Nanobody replacements against a putative mercuric resistance regulator

An arginine in a loop stood out on the target, a putative mercuric resistance operon regulatory protein from Bacteriovoracales. It lay at one edge of a site that continued across acidic and hydrophobic helical surfaces. All structures and binding outcomes here were predicted from modeled complexes, and none was measured.

Target sequence: MLVGELSKKLGIPSSTIRYYEKIDLIPKIRDNNGYRNYPEEVVDLLRLVITAKELGFTLAEIKEFSSLIQELGQDRGRIRKKLELKIEDIEAKIKELRQFKKNISKLLTAKCPL

Starting nanobody: QVQLQESGGGLVQSGGSLRLSCAASRNTSGIYPSGWYRQAPGNQRELVASIGLFDTIKYVDSVKGRFTISRDIAENTVYLQMNSLNPEDTAVYYCKGYAFPDGEVYLYWGKGTQVTVSS

Numbering ran sequentially along each chain, without an antibody scheme. The arginine was target R30, and the binder's CDR3 ran alongside it, hydrogen bonding to the backbone of target K28. CDR2 covered target D44, L45, L48 and I69, while CDR1 reached target E41 and G73. The starting nanobody was the first working design.

The first trial, L53K in CDR2, was predicted to come out far behind the working design. The leucine had rested against target D44, L45 and I69, with a backbone hydrogen bond to D44. With lysine, no reliable bound arrangement emerged. A charge probably suited this partly hydrophobic spot poorly, despite the nearby acids.

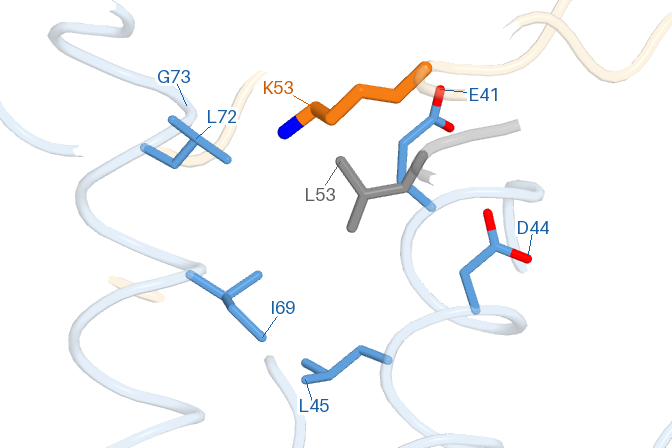
L53K near target D44, L45 and I69, with the old side chain gray, the new one orange and target residues blue. Dashes in these pictures mark polar contacts in a single prediction; the text goes by what most predictions agree on, which may be fewer bonds.

The R26K variant, altered in CDR1, was an equivalent binder in the prediction. Neither residue made lasting contact with the target, and the positive charge was conserved. Arginine stayed.

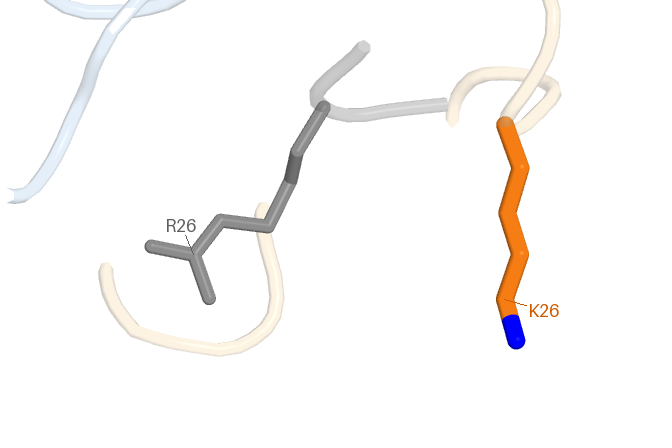
R26K, with the old binder laid onto the new pose and no target residue close enough to draw.

The predicted effect of E104Y in CDR3 was favorable. The glutamate had formed a salt bridge with target R30, whereas tyrosine lay against both target K28 and R30. Those basic residues have long aliphatic stems, and covering them with a ring apparently outweighed the lost charge pair. E104Y entered the working design.

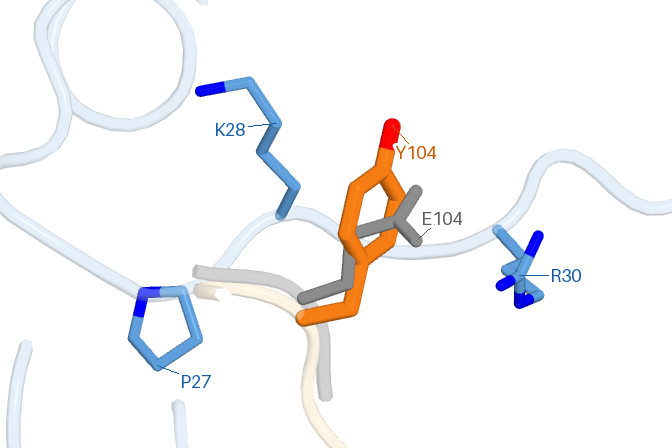
E104Y beside target P27, K28 and R30.

The V105I+Y106D change in CDR3 helped modeled binding. Isoleucine kept the valine's backbone hydrogen bond to target K28 and its contacts with P39 and V42, and also reached P27 and E41. Aspartate exchanged the tyrosine's hydrogen bond to target R30 for a salt bridge. Fuller packing and the charge pair were both plausible causes, and the replacements were carried forward together.

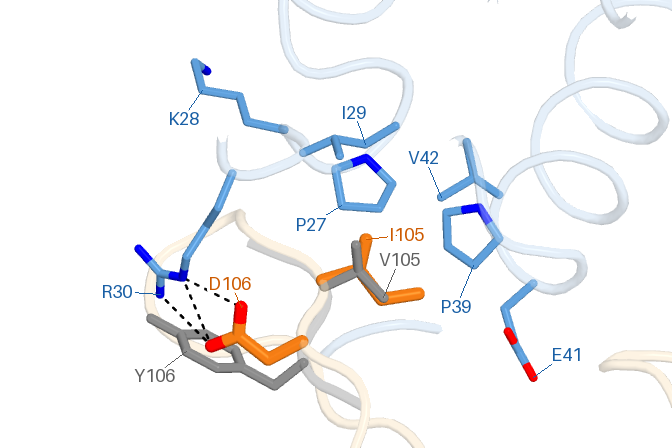
V105I+Y106D among target P27, K28, R30, P39, E41 and V42.

L53F+F100M, spanning CDR2 and CDR3, weakened the computed interaction. F53 touched target L45 and I69 but lost the leucine's contacts with E41 and D44, including the backbone hydrogen bond. M100 kept target P27 and Q70 but lost L45. Either loss could have mattered, and the pair was dropped.

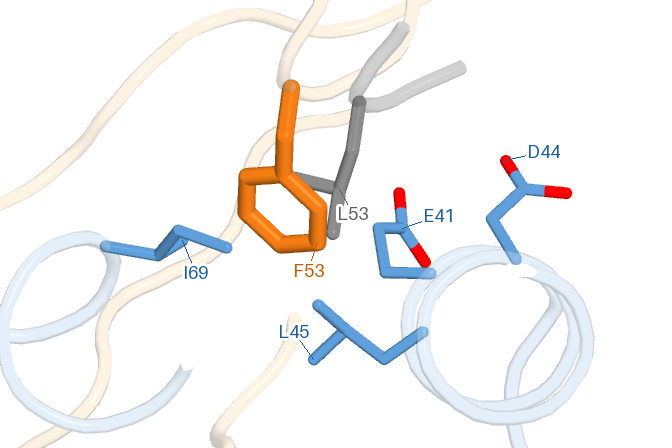
L53F near target E41, D44, L45 and I69.

The binder carrying G30Y in CDR1 matched the working design in predicted binding. Glycine had made no regular contact, and the tyrosine only grazed target G73, apparently too lightly to matter. Glycine was retained.

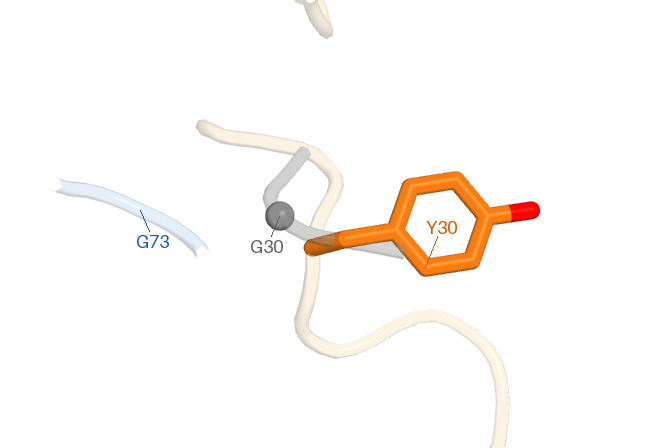
G30Y near target G73.

G30A+S50G was expected to come out level with the working design. Binder position 30 stayed clear of the target, while glycine at CDR2 position 50 gave up the serine's hydrogen bond to target E40. That bond seemed dispensable, but neither replacement was adopted.

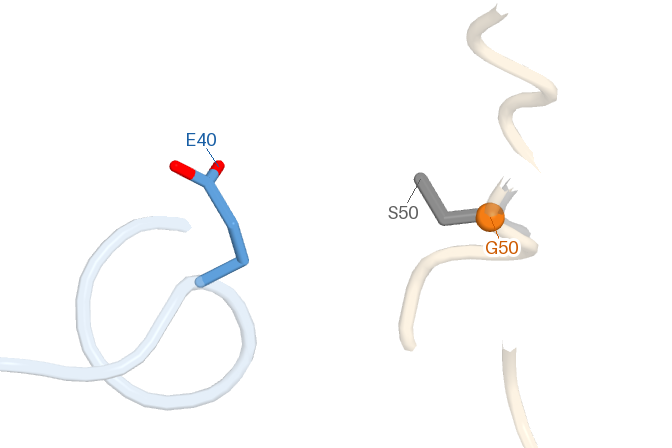
S50G near target E40.

The L107I variant was modeled as an equivalent binder. Both isomers rested on target P39 from CDR3, so this contact seemed indifferent to where the side chain branched. Leucine stayed.

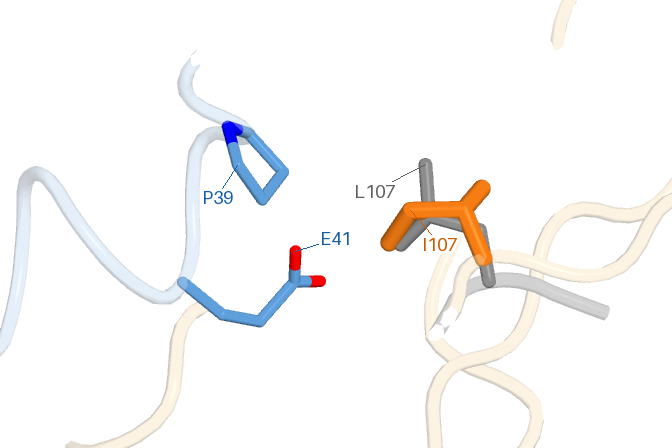
L107I beside target P39 and E41.

The computed effect of G103L in CDR3 was detrimental. Leucine preserved the backbone hydrogen bond to target K28 and added a contact with D24, so lost contacts did not explain the result. The loop may have needed glycine's conformational freedom, or a hydrophobic group may have sat poorly against the acid. Glycine was kept.

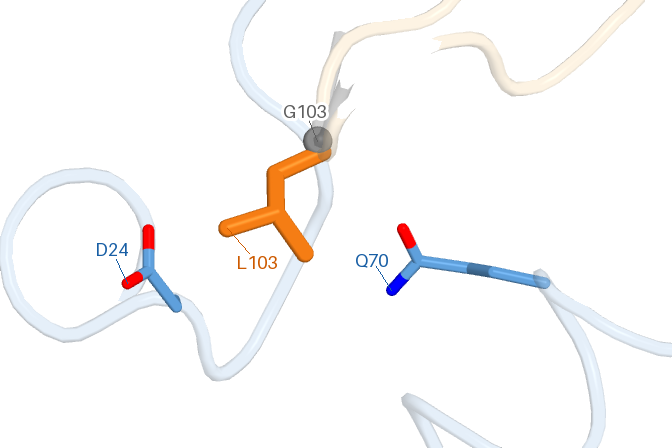
G103L near target D24 and Q70.

The K58N change in CDR2 was neutral for predicted binding. Lysine had lain against target E40 and formed a salt bridge, and asparagine offered a hydrogen bond instead. The charge pair appeared to add little, though lysine remained in the working design.

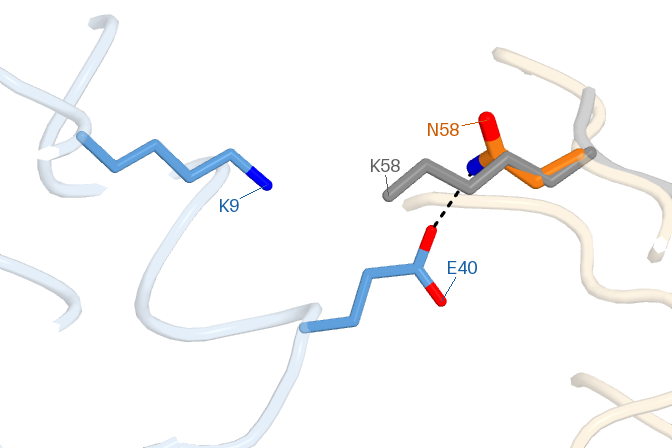
K58N near target K9 and E40.

L53M+K58G left the modeled interaction about as strong as before. Methionine reproduced the leucine's contacts with target E41, D44 and L45 and its backbone hydrogen bond, while G58 lost touch with target E40. A flexible hydrophobic chain thus seemed acceptable at position 53, and the E40 salt bridge again looked optional. The pair was not adopted.

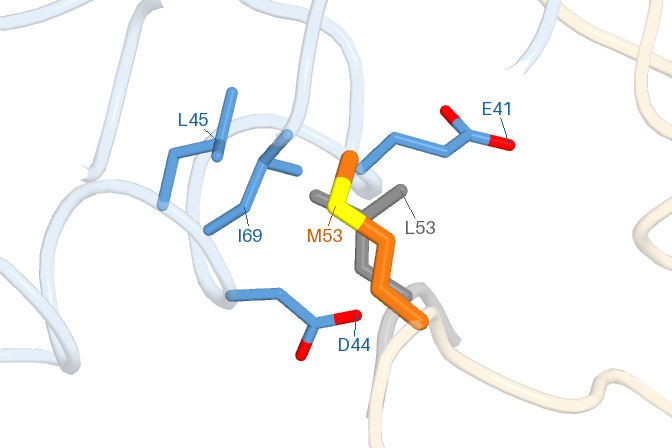
L53M against target E41, D44, L45 and I69.

The binder carrying L53V+Y104R underperformed the working design in the prediction. The shorter valine held on to target E41 and D44 but no longer reached L45. R104 touched target K28 but not R30, and brought positive charge to an already basic loop. Binder D106 also stopped lying against R30. The cost could not be assigned to either replacement, and both were dropped.

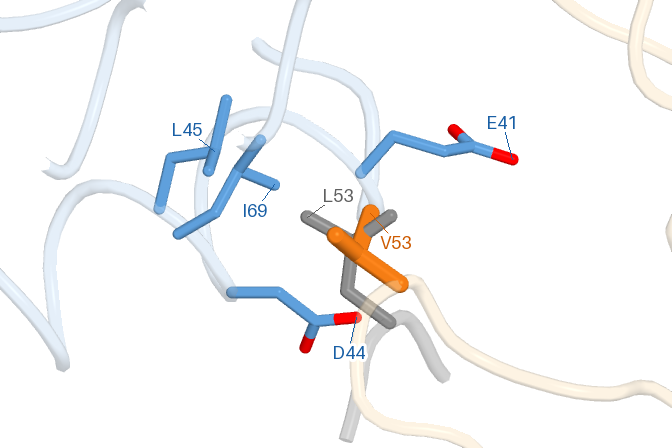
L53V near target E41, D44, L45 and I69.

Y32R in CDR1 was predicted to come out ahead of the working design. Tyrosine had rested on target G73 and hydrogen bonded to its backbone. Arginine lost those contacts and sat near target R76, a like charge, so the contacts did not account for the gain. Y32R was carried forward.

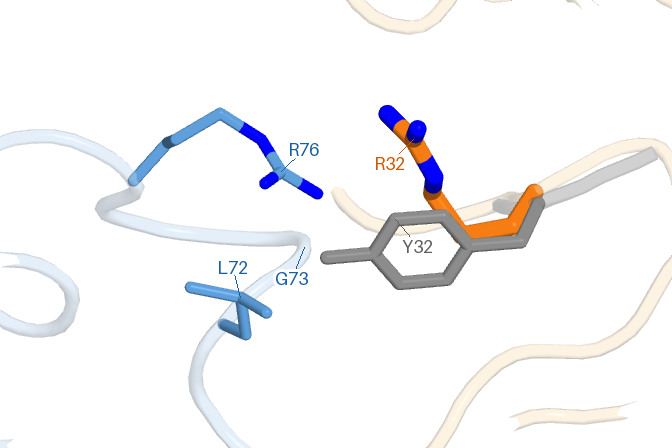
Y32R near target L72, G73 and R76.

The Y104D variant was a far weaker binder in the model. Where tyrosine had covered target K28 and R30, aspartate only brushed them and P27. Binder I105 also lost contact with target E41, and D106 no longer lay against R30. As with the original glutamate, a complementary charge seemed a poor substitute for the ring's broad surface. Tyrosine stayed.

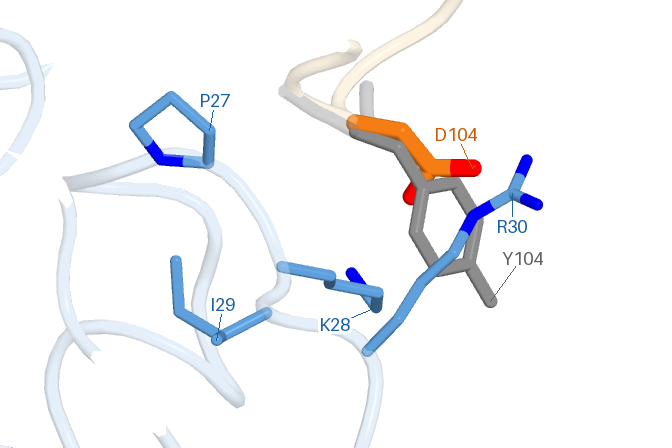
Y104D beside target P27, K28, I29 and R30.

The predicted effect of T28K+S29I in the binder's CDR1 was favorable. The old residues had no persistent target contact, and the new ones only skimmed target Q74. Binder R32, however, now hydrogen bonded to the backbone of target I69 and Q70 and was no longer close to R76. The gain may therefore have been indirect, through repositioning of the loop. Both replacements joined the working design.

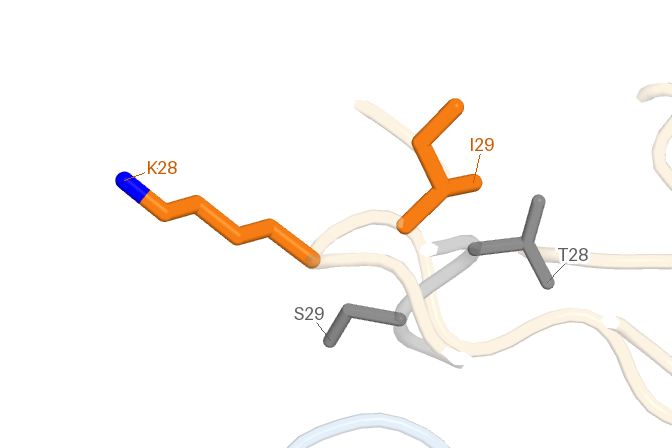
T28K+S29I, with the old binder laid onto the new pose and no target residue close enough to draw.

The R32G change hurt computed binding severely. Glycine lost the arginine's hydrogen bonds to target I69 and Q70 and its contact with G73. Binder S50 and K58 also loosened from target E40, and framework I73 left target R76. A long side chain able to donate hydrogen bonds seemed to anchor this side of the interface, and arginine was retained.

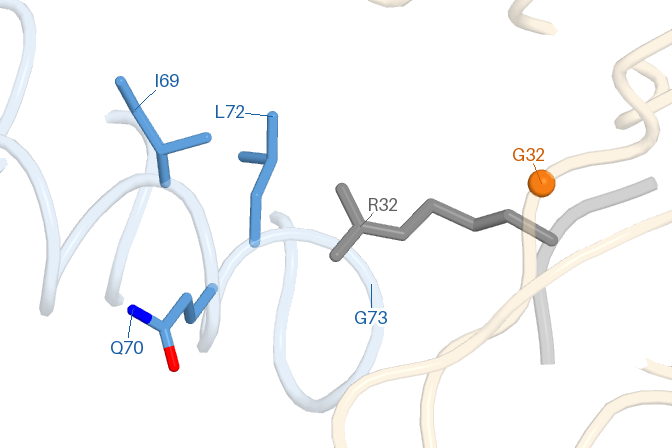
R32G near target I69, Q70, L72 and G73.

D106E in CDR3 left the predicted strength of the interaction essentially unchanged. Both acids lay against target R30 and formed a salt bridge with it, suggesting that the pairing tolerated an extra methylene. Aspartate stayed.

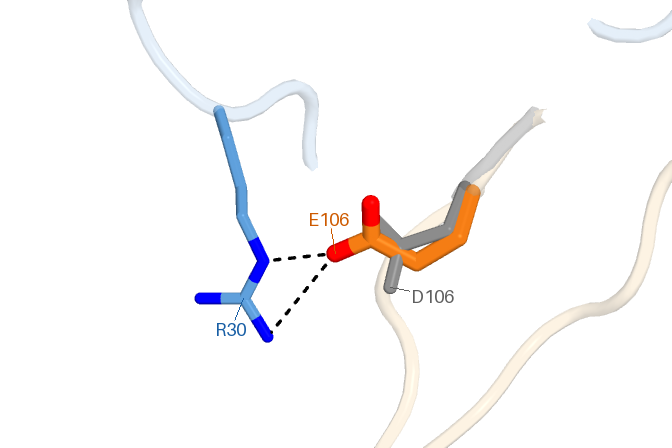
D106E beside target R30.

The binder carrying Y104L underperformed the working design in modeled binding. Leucine kept the contact with target K28 but missed R30, and binder D106 no longer rested against that arginine either. Hydrophobicity alone was apparently insufficient, since only tyrosine, of the residues tried here, covered both basic side chains. It was kept.

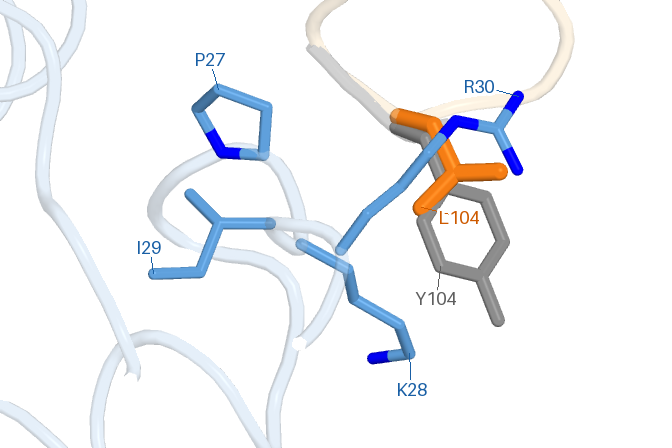
Y104L beside target P27, K28, I29 and R30.

L53K+I105F was expected to come out far behind the working design. K53 touched target L45 and I69 and hydrogen bonded to the backbone of E41, but lost the leucine's hold on D44. F105 kept the backbone bond to target K28 while trading P27 for E41. Binder S34 and S50 lost their hydrogen bonds to target E41 and E40. Because L53K alone had fared so poorly earlier, the phenylalanine could not be judged separately. Neither was adopted.

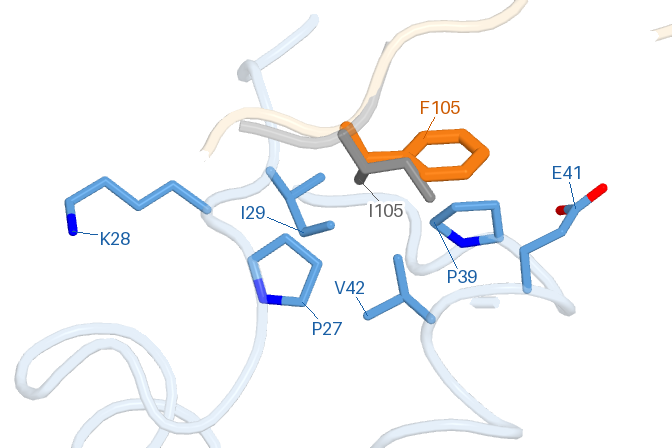
I105F among target P27, K28, I29, P39, E41 and V42.

The best design overall carried T28K+S29I+Y32R+E104Y+V105I+Y106D. It was predicted to bind far better than the starting nanobody, with a confidently modeled interface.

Final nanobody: QVQLQESGGGLVQSGGSLRLSCAASRNKIGIRPSGWYRQAPGNQRELVASIGLFDTIKYVDSVKGRFTISRDIAENTVYLQMNSLNPEDTAVYYCKGYAFPDGYIDLYWGKGTQVTVSS

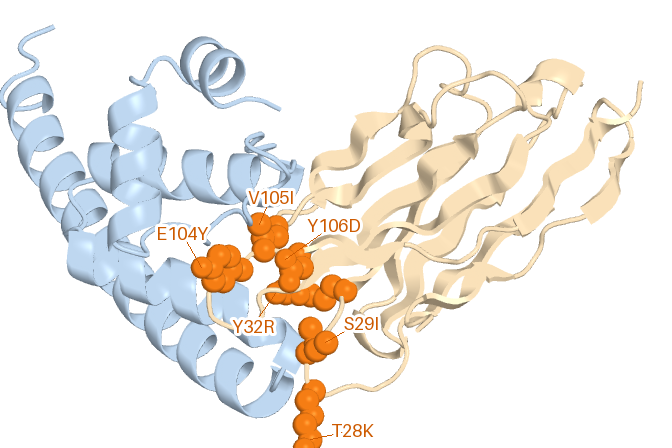
The final complex, with the target pale blue, the binder pale orange and side chains that differ from the start as orange spheres.

Along the target's basic loop, the predictions favored an aromatic ring at binder position 104 covering target K28 and R30, with an acid of either length at 106 pairing with R30. They favored glycine at 103 and, in combination with D106, isoleucine at 105 against target P27, P39 and V42. Both 103 and 105 hydrogen bonded to the loop's backbone.

On the helices, the predictions favored leucine at binder position 53, or possibly methionine, spanning target E41, D44 and L45. Arginine was preferred at 32, where it reached the backbone of target I69 and Q70 once K28 and I29 were present in the binder. Binder F54 and F100 supplied further hydrophobic contact, and S34, K96 and Y98 met target E41, though none was tested alone. Binder positions 26, 30, 50, 58 and 107 tolerated the replacements tried.

The predictions argued against lysine at binder position 53, glycine at 32, leucine at 103, and an acid or leucine at 104. They cast doubt on phenylalanine or valine at 53 and arginine at 104, each seen only in a pair. Above all, they discouraged choosing a residue for its opposite charge at the expense of close packing.